# Side-chain swaps in a minibinder against a DUF3574 protein

The target was a DUF3574 domain-containing protein from Elioraea.

Target sequence: MRALAVAALLAACATPPSHVQTMLYLGRAIPTGGVVDERAVETFVADTVARHLPAGFTLIAATGGWRDTATGRTITEPTLVLIVLHPAGERGPVEAVAAAWAERFGQQAVLRVELPVSDLRF

Starting binder sequence: GKWYRYKLVLDFTDPKNKKVKVEKVREVKEKYKKNSKAELRRFAQGIKQKAIAKLKANPGSTILVVPVPLEESQMDEFVKLLIEN

This is the structural model for those sequences.
């Protein structure tokens, strides 16, 4: 009777990241007409972004673009990119900001990109 | 039927197995005009095109959709339209 050799295969697996970087792409074109102007952005930052994200956030003014397949034209809009470093799986605050933006400014969607963070240093 | 605001998370990482997570956020008491079938399709196609374009530029991304309120029976149809090829 052969003794079964138990080899403990502790494969070195990549550890899931403890933190992720989320980017929210907040479109400033309003579907019913007009744009979210700078004062409206400042108000939203003060009453919503800062409230949900006390640990910090970064805002970048940008231009977003995509091709409209119905016309073949590239559509652009001013876009605010919100960047947040937060614990993995703790998506509530950034999702609340995204939802508030969509509701306040009539947006139909907010793109969220989540990138793993392999090294976090201050 | 009843009308709700939804939150959807789109995971189109695998184009042959598109995933949509749906969360019913709250019932909406206001009366909205129900989308025609054609309007719902145009809305879904627009969202899908934006999602695919962003996924190409940002592998591993997901998209959070906060649509205008939808009647509950139209939400099921909307999801089907988002995931069809």
């Amino acid at each position: 009777m052969r003794a079964l050799a138990v080899a403990a295969l502790l494969a070195a697996c990549a550890t899931p990241p403890s933190h992720v970087q989320t980017m929210l792409y907040l479109g400033r074109a309003i579907p019913t007409g007009g744009v979210v102007d700078e004062r409206a952005v400042e108000t939203f930052v003060a009453d919503t972004v800062a409230r949900h994200l006390p640990a910090g956030f970064t805002l970048i003014a940008a231009t977003g673009g995509w091709r409209d397949t119905a016309t073949g034209r590239t559509i652009t809009e001013p876009t605010l990119v919100l960047i947040v470093l937060h614990p993995a799986g703790e998506r509530g605050p950034v999702e609340a900001v995204a939802a508030a933006w969509a509701e306040r400014f009539g947006q139909q969607a907010v793109l969220r990109v989540e990138l793993p963070v392999s090294d976090l240093r201050f | 039927g009843k009308w709700y605001r939804y939150k959807l998370v789109l995971d189109f990482t695998d184009p042959k197995n598109k995933k949509v997570k749906v969360e019913k956020v709250r019932e909406v008491k206001e009366k909205y005009k129900k989308n025609s079938k054609a309007e719902l399709r145009r809305f879904a196609q627009g969202i899908k095109q934006k999602a695919i374009a962003k996924l190409k530029a940002n592998p591993g991304s997901t998209i959070l959709v906060v649509p205008v309120p939808l009647e509950e029976s139209q939400m099921d149809e909307f999801v089907k339209l988002l995931i069809e090829n």

All structures and binding effects described here were predicted by computation, and none was measured in an experiment.

## Step 1: K50I

The starting binder served as the first template, the best design so far against which a swap was judged. Its K50, in the first helix, lay against target W66. For this binder, K50I was predicted to hinder binding severely, and the template was retained.

The variant could not be placed reliably on the target. Isoleucine branches close to the backbone and may have been a poor substitute for a long, flexible chain beside the tryptophan ring.

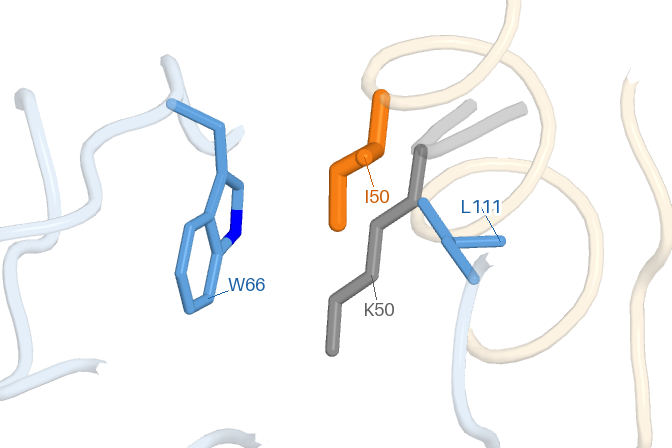
K50I beside target W66 and L111, with the old side chain in gray, the new one in orange and target residues in blue. Each close-up shows one of several predicted models, with close polar atoms joined by dashes; a bond that most other predictions lack is treated as absent in the text.

## Step 2: N58I

Binder N58, in a loop, rested on target V113. N58I, applied to this binder, yielded a far looser predicted binder and was dropped.

No dependable binding mode emerged. Although isoleucine might seem a natural partner for valine, asparagine adopts loop conformations that isoleucine tolerates poorly, so the loop's shape may have suffered.

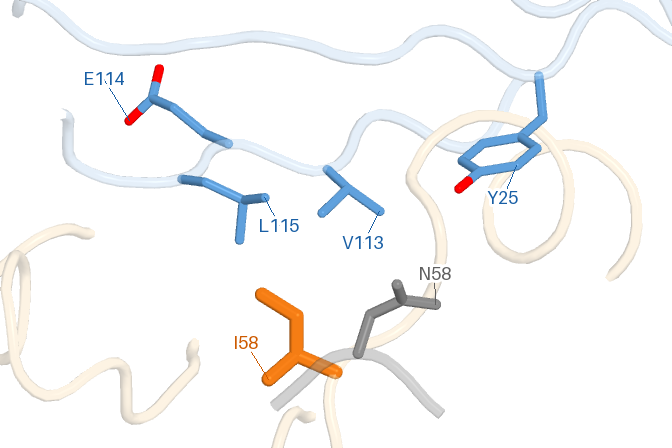
N58I in an overlay of the two designs, with target Y25, V113, E114 and L115.

## Step 3: Q49L

Q49, in the binder's first helix, touched the target loop residue T69. When Q49L was introduced into the template, predicted binding declined, so glutamine stayed.

The variant's position on the target was uncertain. Leucine has roughly the bulk of glutamine but no side-chain hydrogen bonding, which this polar neighborhood may have called for.

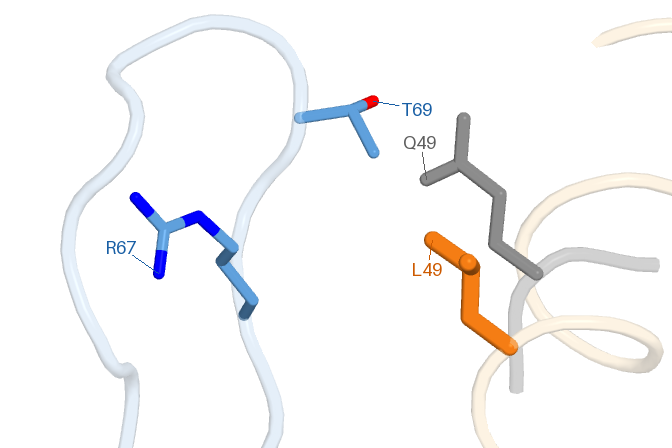
Q49L with target R67 and T69.

## Step 4: K50W and L64D

Binder K50 contacted target W66, while L64, in the binder's third strand, leaned on target R112. For this binder, K50W with L64D greatly hindered modelled binding, and neither was kept.

The complex was too uncertain to show either ring stacking or a new salt bridge. Tryptophan may have been too bulky, or aspartate may have weakened the strand, but their effects could not be separated.

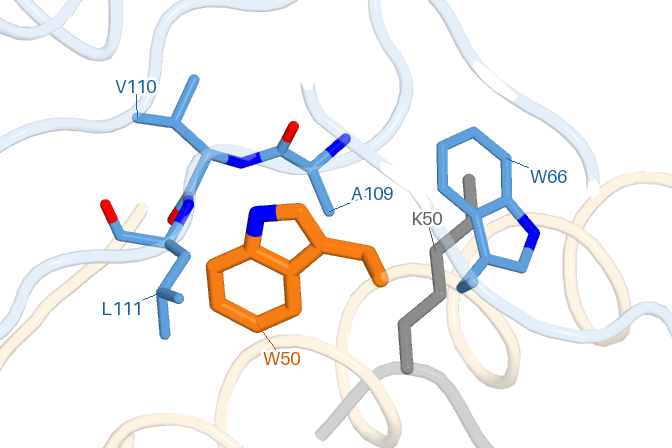
K50W in an overlay of the two designs, with target W66, A109, V110 and L111.

## Step 5: V66D

V66, in the binder's third strand, only grazed target Q108 and A109. V66D, applied to this binder, yielded a far tighter binder in the prediction and became the template.

D66 formed a salt bridge with target R112 and a backbone hydrogen bond with V110, despite lying near the like charge of E95. Elsewhere, binder F43 gained contact with target A109 and binder L64 with target E114, while binder Q49 left target T69 and binder K7 came near the positive R112. A side chain able to engage R112 probably helped settle the binder's strand against the target's.

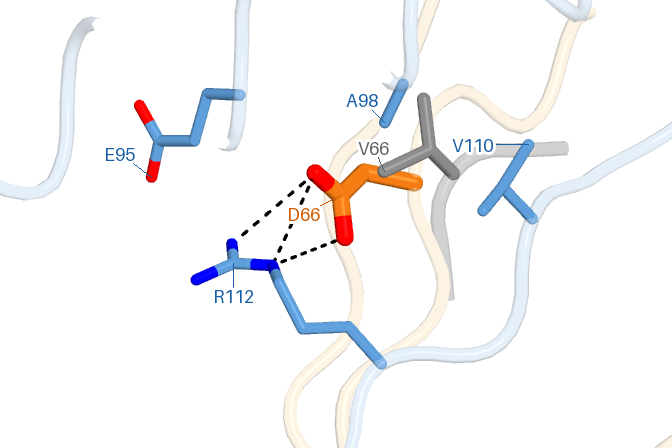
V66D in an overlay of the two designs, with target E95, A98, V110 and R112.

## Step 6: I63M

In the new template, third-strand I63 sat against target V113. When I63M was introduced, computed binding declined sharply, and the swap was discarded.

Methionine still reached V113, but binder N58 lost its contact with that residue. The stiffer, strand-favoring isoleucine may have supported both the strand and the preceding loop.

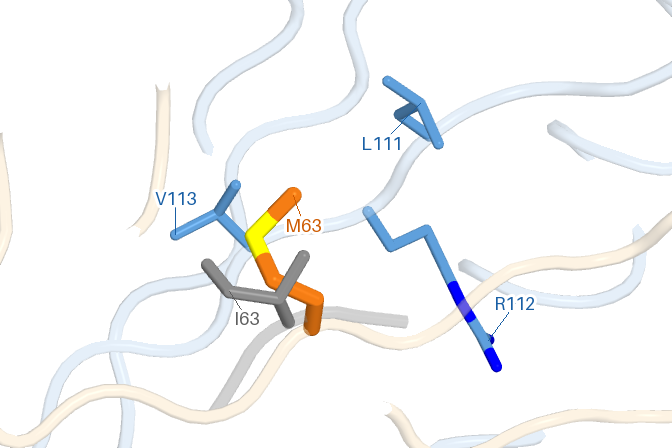
I63M with target L111, R112 and V113.

## Step 7: T62K

The backbone of binder T62, also in the third strand, was hydrogen-bonded to that of target E114. For this binder, T62K was expected to hinder binding strongly, and threonine remained.

The backbone bond survived, but the lysine brought positive charge close to target R91. Binder L64 also lost contact with target E114, and binder K7 moved away from target R112 and pressed against E95. Repulsion from R91 was a plausible cause, perhaps compounded by the loss of a good strand former.

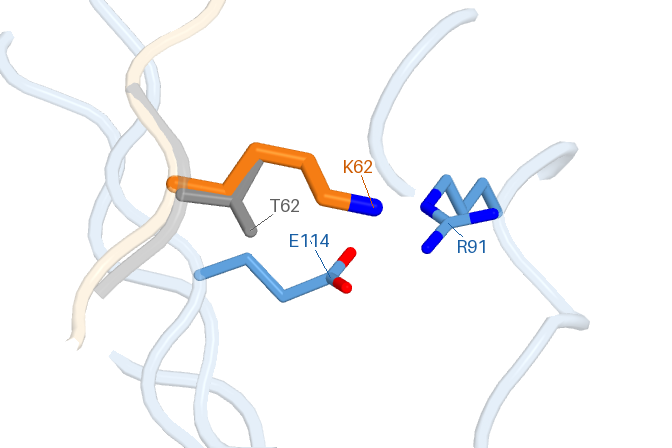
T62K with target R91 and E114.

## Step 8: F43Y

F43, in the binder's first helix, lay over target Q108 and A109. Applied to this binder, F43Y yielded a looser predicted binder and was set aside.

Tyrosine stayed on Q108 and hydrogen-bonded to its backbone, but gave up A109. Binder Q49 regained target T69. The new bond apparently did not repay the lost packing and the cost of taking a hydroxyl out of water.

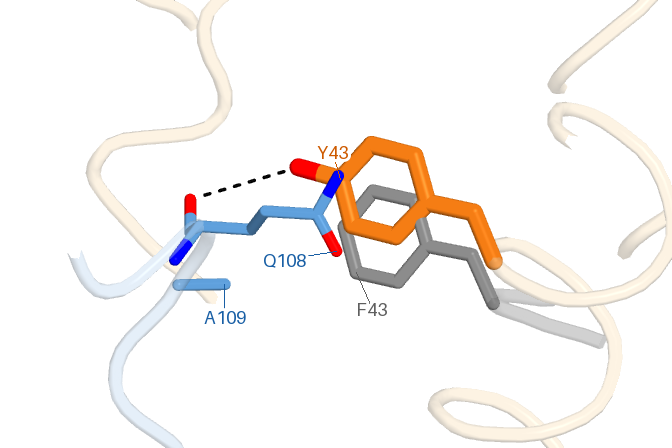
F43Y with target Q108 and A109.

## Step 9: P67A

Binder P67, in the third strand, nestled against target A99, A102 and V110. When P67A was introduced into the template, predicted binding improved, and the swap was carried forward with V66D.

Alanine itself made only glancing contacts, but binder V65 now met target A109 and binder D66 met target A98. Binder R5 lost its salt bridge to target E103, and binder F43 lost target A109. Relieving proline's backbone constraint probably let the neighboring strand residues fit more closely.

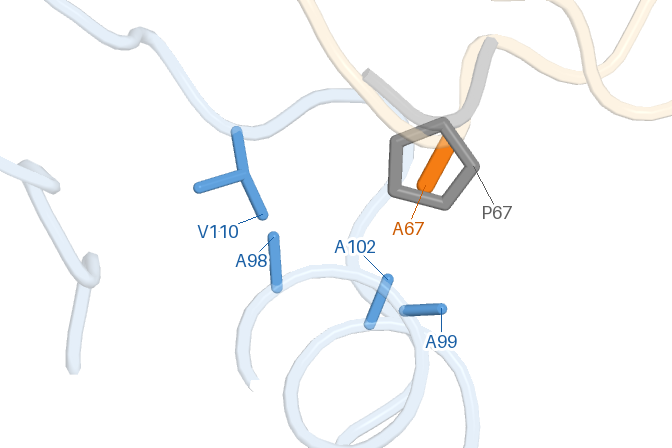
P67A with target A98, A99, A102 and V110.

## Step 10: I63E and D66V

Binder I63 touched target V113, while binder D66 paired with target R112, touched A98 and bonded to the V110 backbone. For this binder, I63E with D66V was predicted to hinder binding greatly, so the template stood.

No trustworthy arrangement of the complex was found. One swap put charge at a nonpolar contact and the other removed a salt bridge, and either could have done harm.

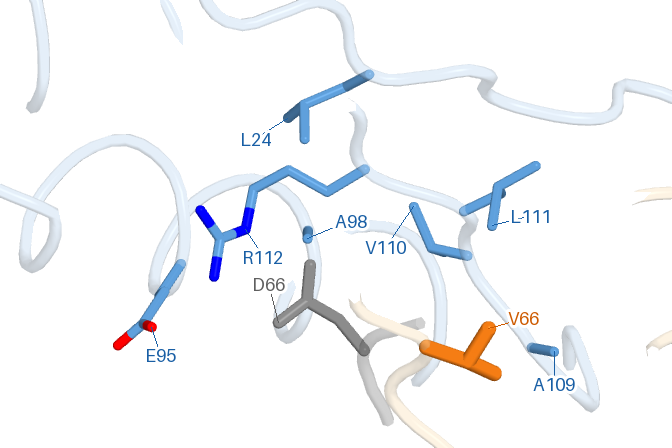
D66V with target L24, E95, A98, A109, V110, L111 and R112.

## Step 11: R5K and P59A

R5, in the binder's first strand, hydrogen-bonded to the backbone of target Q107, and the binder's loop residue P59 brushed target L115. R5K and P59A, applied together, yielded a much looser binder in the model and were rejected.

K5 formed a salt bridge with target E103 in place of the bond to Q107, and A59 had no lasting contact. Binder N58 and V65 lost their respective contacts with target V113 and A109. The cost may have come from losing arginine's hydrogen bonding, proline's stiffening of the loop, or both.

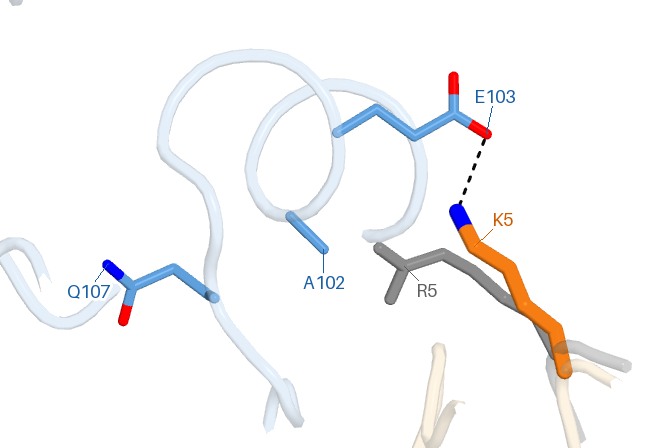
R5K with target A102, E103 and Q107.

## Step 12: D66V

This swap restored the original valine alone, where binder D66 engaged target A98, V110 and R112. When D66V was introduced into the template, modelled binding declined steeply, and aspartate was kept.

Valine preserved the A98 contact and the V110 backbone bond but did not engage R112. Binder Q49 lost a hydrogen bond to the backbone of target R67, binder K50 replaced K54 against target L111, and binder R5 regained target E103. The result suggested that contact with R112 was worth more than relief from the like charge of target E95.

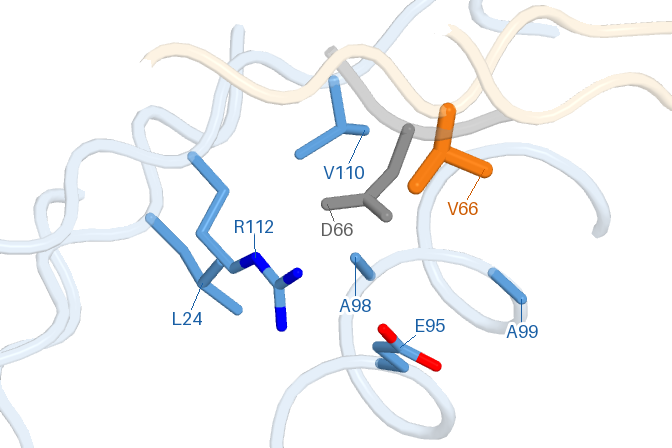
D66V with target L24, E95, A98, A99, V110 and R112.

## Step 13: Q49W and K50L

In the binder's first helix, Q49 bonded to the backbone of target R67 and K50 lay along target W66. For this binder, Q49W with K50L hindered predicted binding, and the pair was not adopted.

Both new side chains touched W66, W49 also touched R67, and binder N58 reached target L115. The hydrogen bond was gone, however. Added nonpolar contact seemingly failed to replace what the polar residues supplied, though neither swap could be blamed individually.

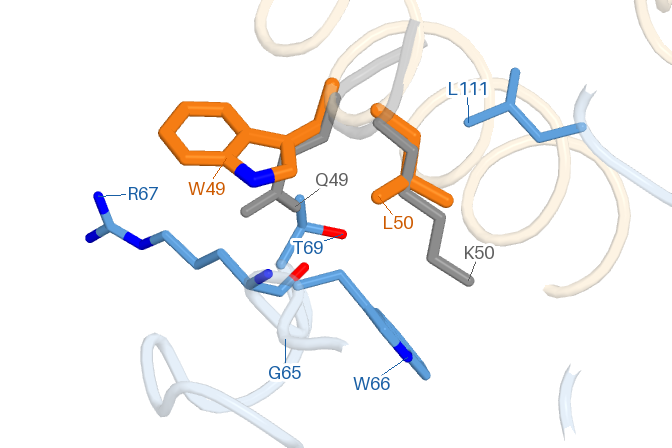
Q49W and K50L with target G65, W66, R67, T69 and L111.

## Step 14: L64V and P69L

Binder L64 touched target R112 and E114 and shared a backbone hydrogen bond with R112. Farther along the third strand, binder P69 rested on target Q108. L64V and P69L, applied to this binder, yielded a tighter predicted binder, and both entered the template.

V64 kept the packing and backbone bond with R112 but released E114. L69 made a new backbone hydrogen bond with Q108, and target A109 now met binder F43 instead of V65. Leucine has the backbone NH that proline lacks, and valine favors strands, so better strand pairing was a likely explanation. Neither swap was tested alone.

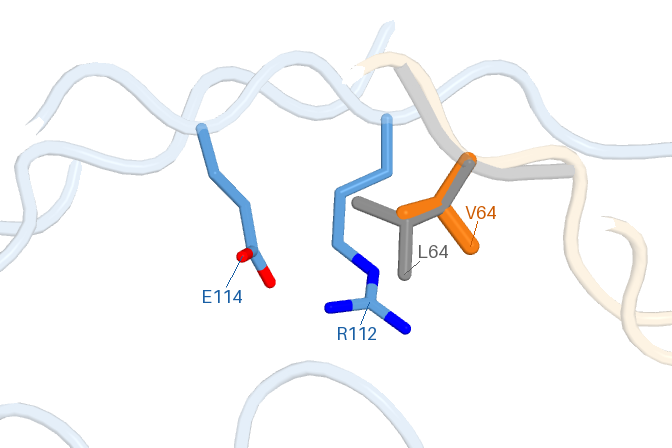
L64V with target R112 and E114.

## Step 15: D66L

Binder D66 still held its salt bridge to target R112, close to E95 and against A98. When D66L was introduced into the template, computed binding held about steady, and aspartate stayed.

Leucine kept the backbone bond to target V110 and packed against E95, A98 and R112, while binder Q45 gained a bond to the backbone of target T69. Negative charge was thus dispensable here. Leucine, reaching farther than valine, probably replaced the salt bridge with packing while avoiding repulsion from E95.

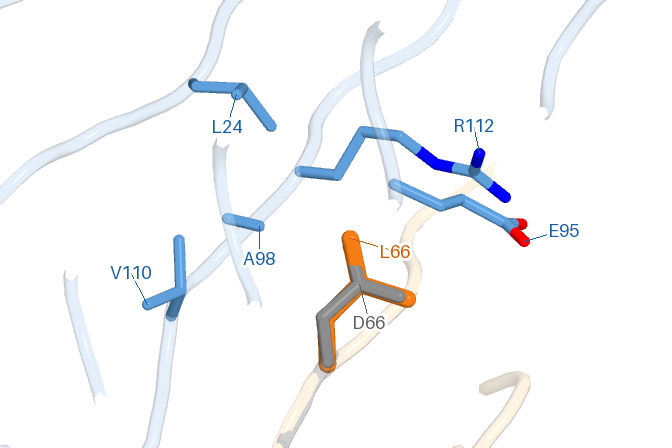
D66L with target L24, E95, A98, V110 and R112.

## Step 16: K54A

K54, in the binder's first helix, stretched across target Y25, L111 and V113. For this binder, K54A was roughly binding-neutral in the prediction, leaving the template unchanged.

Alanine only skimmed L111 and V113. The contacts did not explain why the lost packing mattered so little.

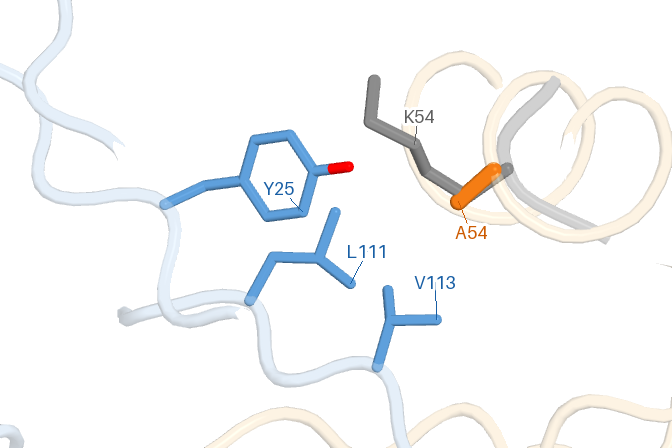
K54A with target Y25, L111 and V113.

## Step 17: S61N

S61, in the loop before the binder's third strand, lightly touched target V113 through P116. S61N, applied to this binder, yielded a binder predicted to be about equivalent to the template, and it was not retained.

Asparagine settled against V113, and binder K54 gained a hydrogen bond to target Y25. These additions may have been too peripheral to matter.

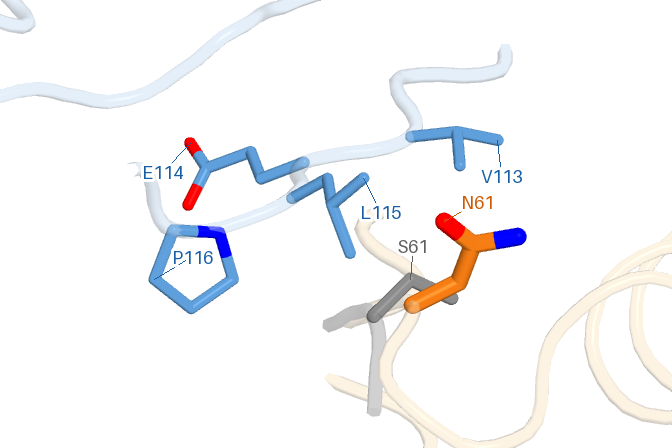
S61N with target V113, E114, L115 and P116.

## Step 18: S61A

Binder S61, with the same faint contacts along target V113 through P116, was next stripped of its hydroxyl. When S61A was introduced into the template, modelled binding held essentially steady, and serine remained.

Alanine grazed target V113, E114 and L115. Together with the asparagine result, this suggested that the position tolerated small side chains whether polar or not.

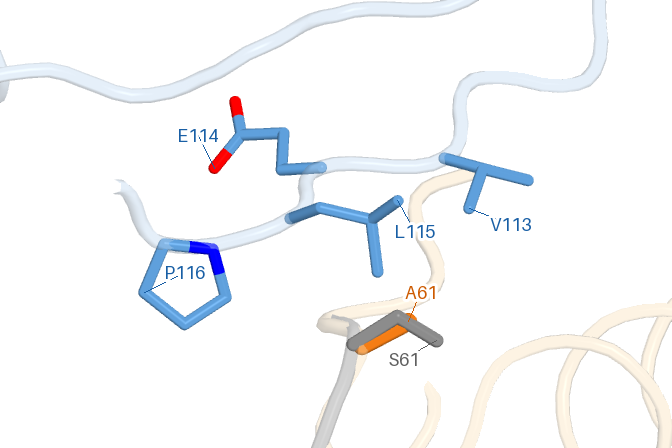
S61A with target V113, E114, L115 and P116.

## Step 19: R42Y and F43M

In the binder's first helix, R42 lay on target W66 and formed a salt bridge with D68, while F43 covered target Q108 and A109. For this binder, R42Y with F43M was predicted to be about binding-neutral, and the template was kept.

Y42 touched W66 and D68 without the salt bridge, M43 kept only Q108, and binder Q45 gained a bond to the backbone of target T69. Gains and losses may have cancelled, but the separate effects were unknown.

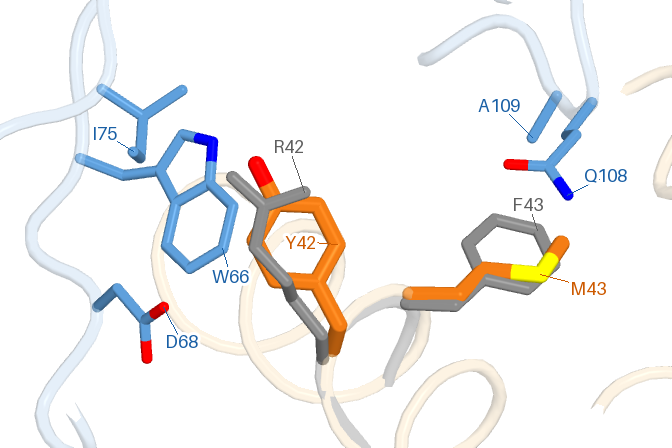
R42Y and F43M with target W66, D68, I75, Q108 and A109.

## The resulting design and what the predictions favored

The best design was the template from step 14, carrying L64V, V66D, P67A and P69L. It was predicted to bind far better than the starting binder, with a confidently modelled interface.

Final binder sequence: GKWYRYKLVLDFTDPKNKKVKVEKVREVKEKYKKNSKAELRRFAQGIKQKAIAKLKANPGSTIVVDAVLLEESQMDEFVKLLIEN

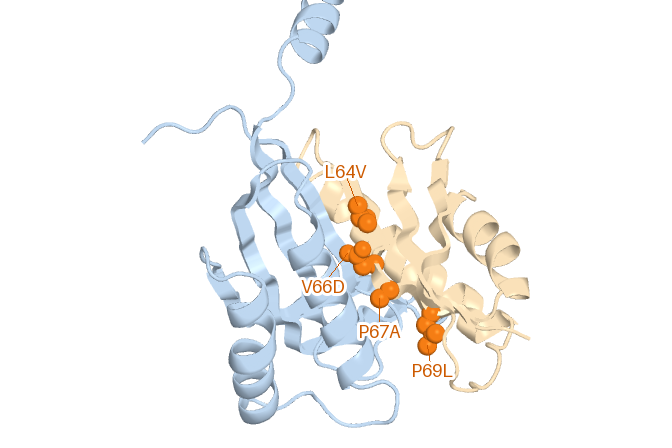
The whole final complex, with the target in pale blue, the binder in pale orange and side chains that differ from the start as orange spheres.

Above all, the predictions favored a binder strand paired with the target, with backbone hydrogen bonds from binder positions 62, 64, 66 and 69 to target E114, R112, V110 and Q108, respectively. They favored threonine at 62, isoleucine at 63 against target V113, alanine over proline at 67, and valine at 64 together with leucine at 69. Binder position 66 appeared to need a side chain that engaged target R112, either by charge, as aspartate did, or by packing, as leucine did.

Around that strand, the predictions favored binder F43 over target Q108 and A109, a hydrogen-bonding Q49 near target R67, a long K50 on target W66, and N58 beside target V113. Binder R5 and P59, changed only as a pair, were best left in place. Positions 54 and 61 tolerated the swaps tried, as did 42 and 43 when changed together to tyrosine and methionine.

The predictions argued against giving the binder valine at 66, lysine at 62 near target R91, methionine at 63 or tyrosine at 43. They also disfavored the hydrophobic replacements tried at 49, 50 and 58, even where the neighboring target residue was nonpolar.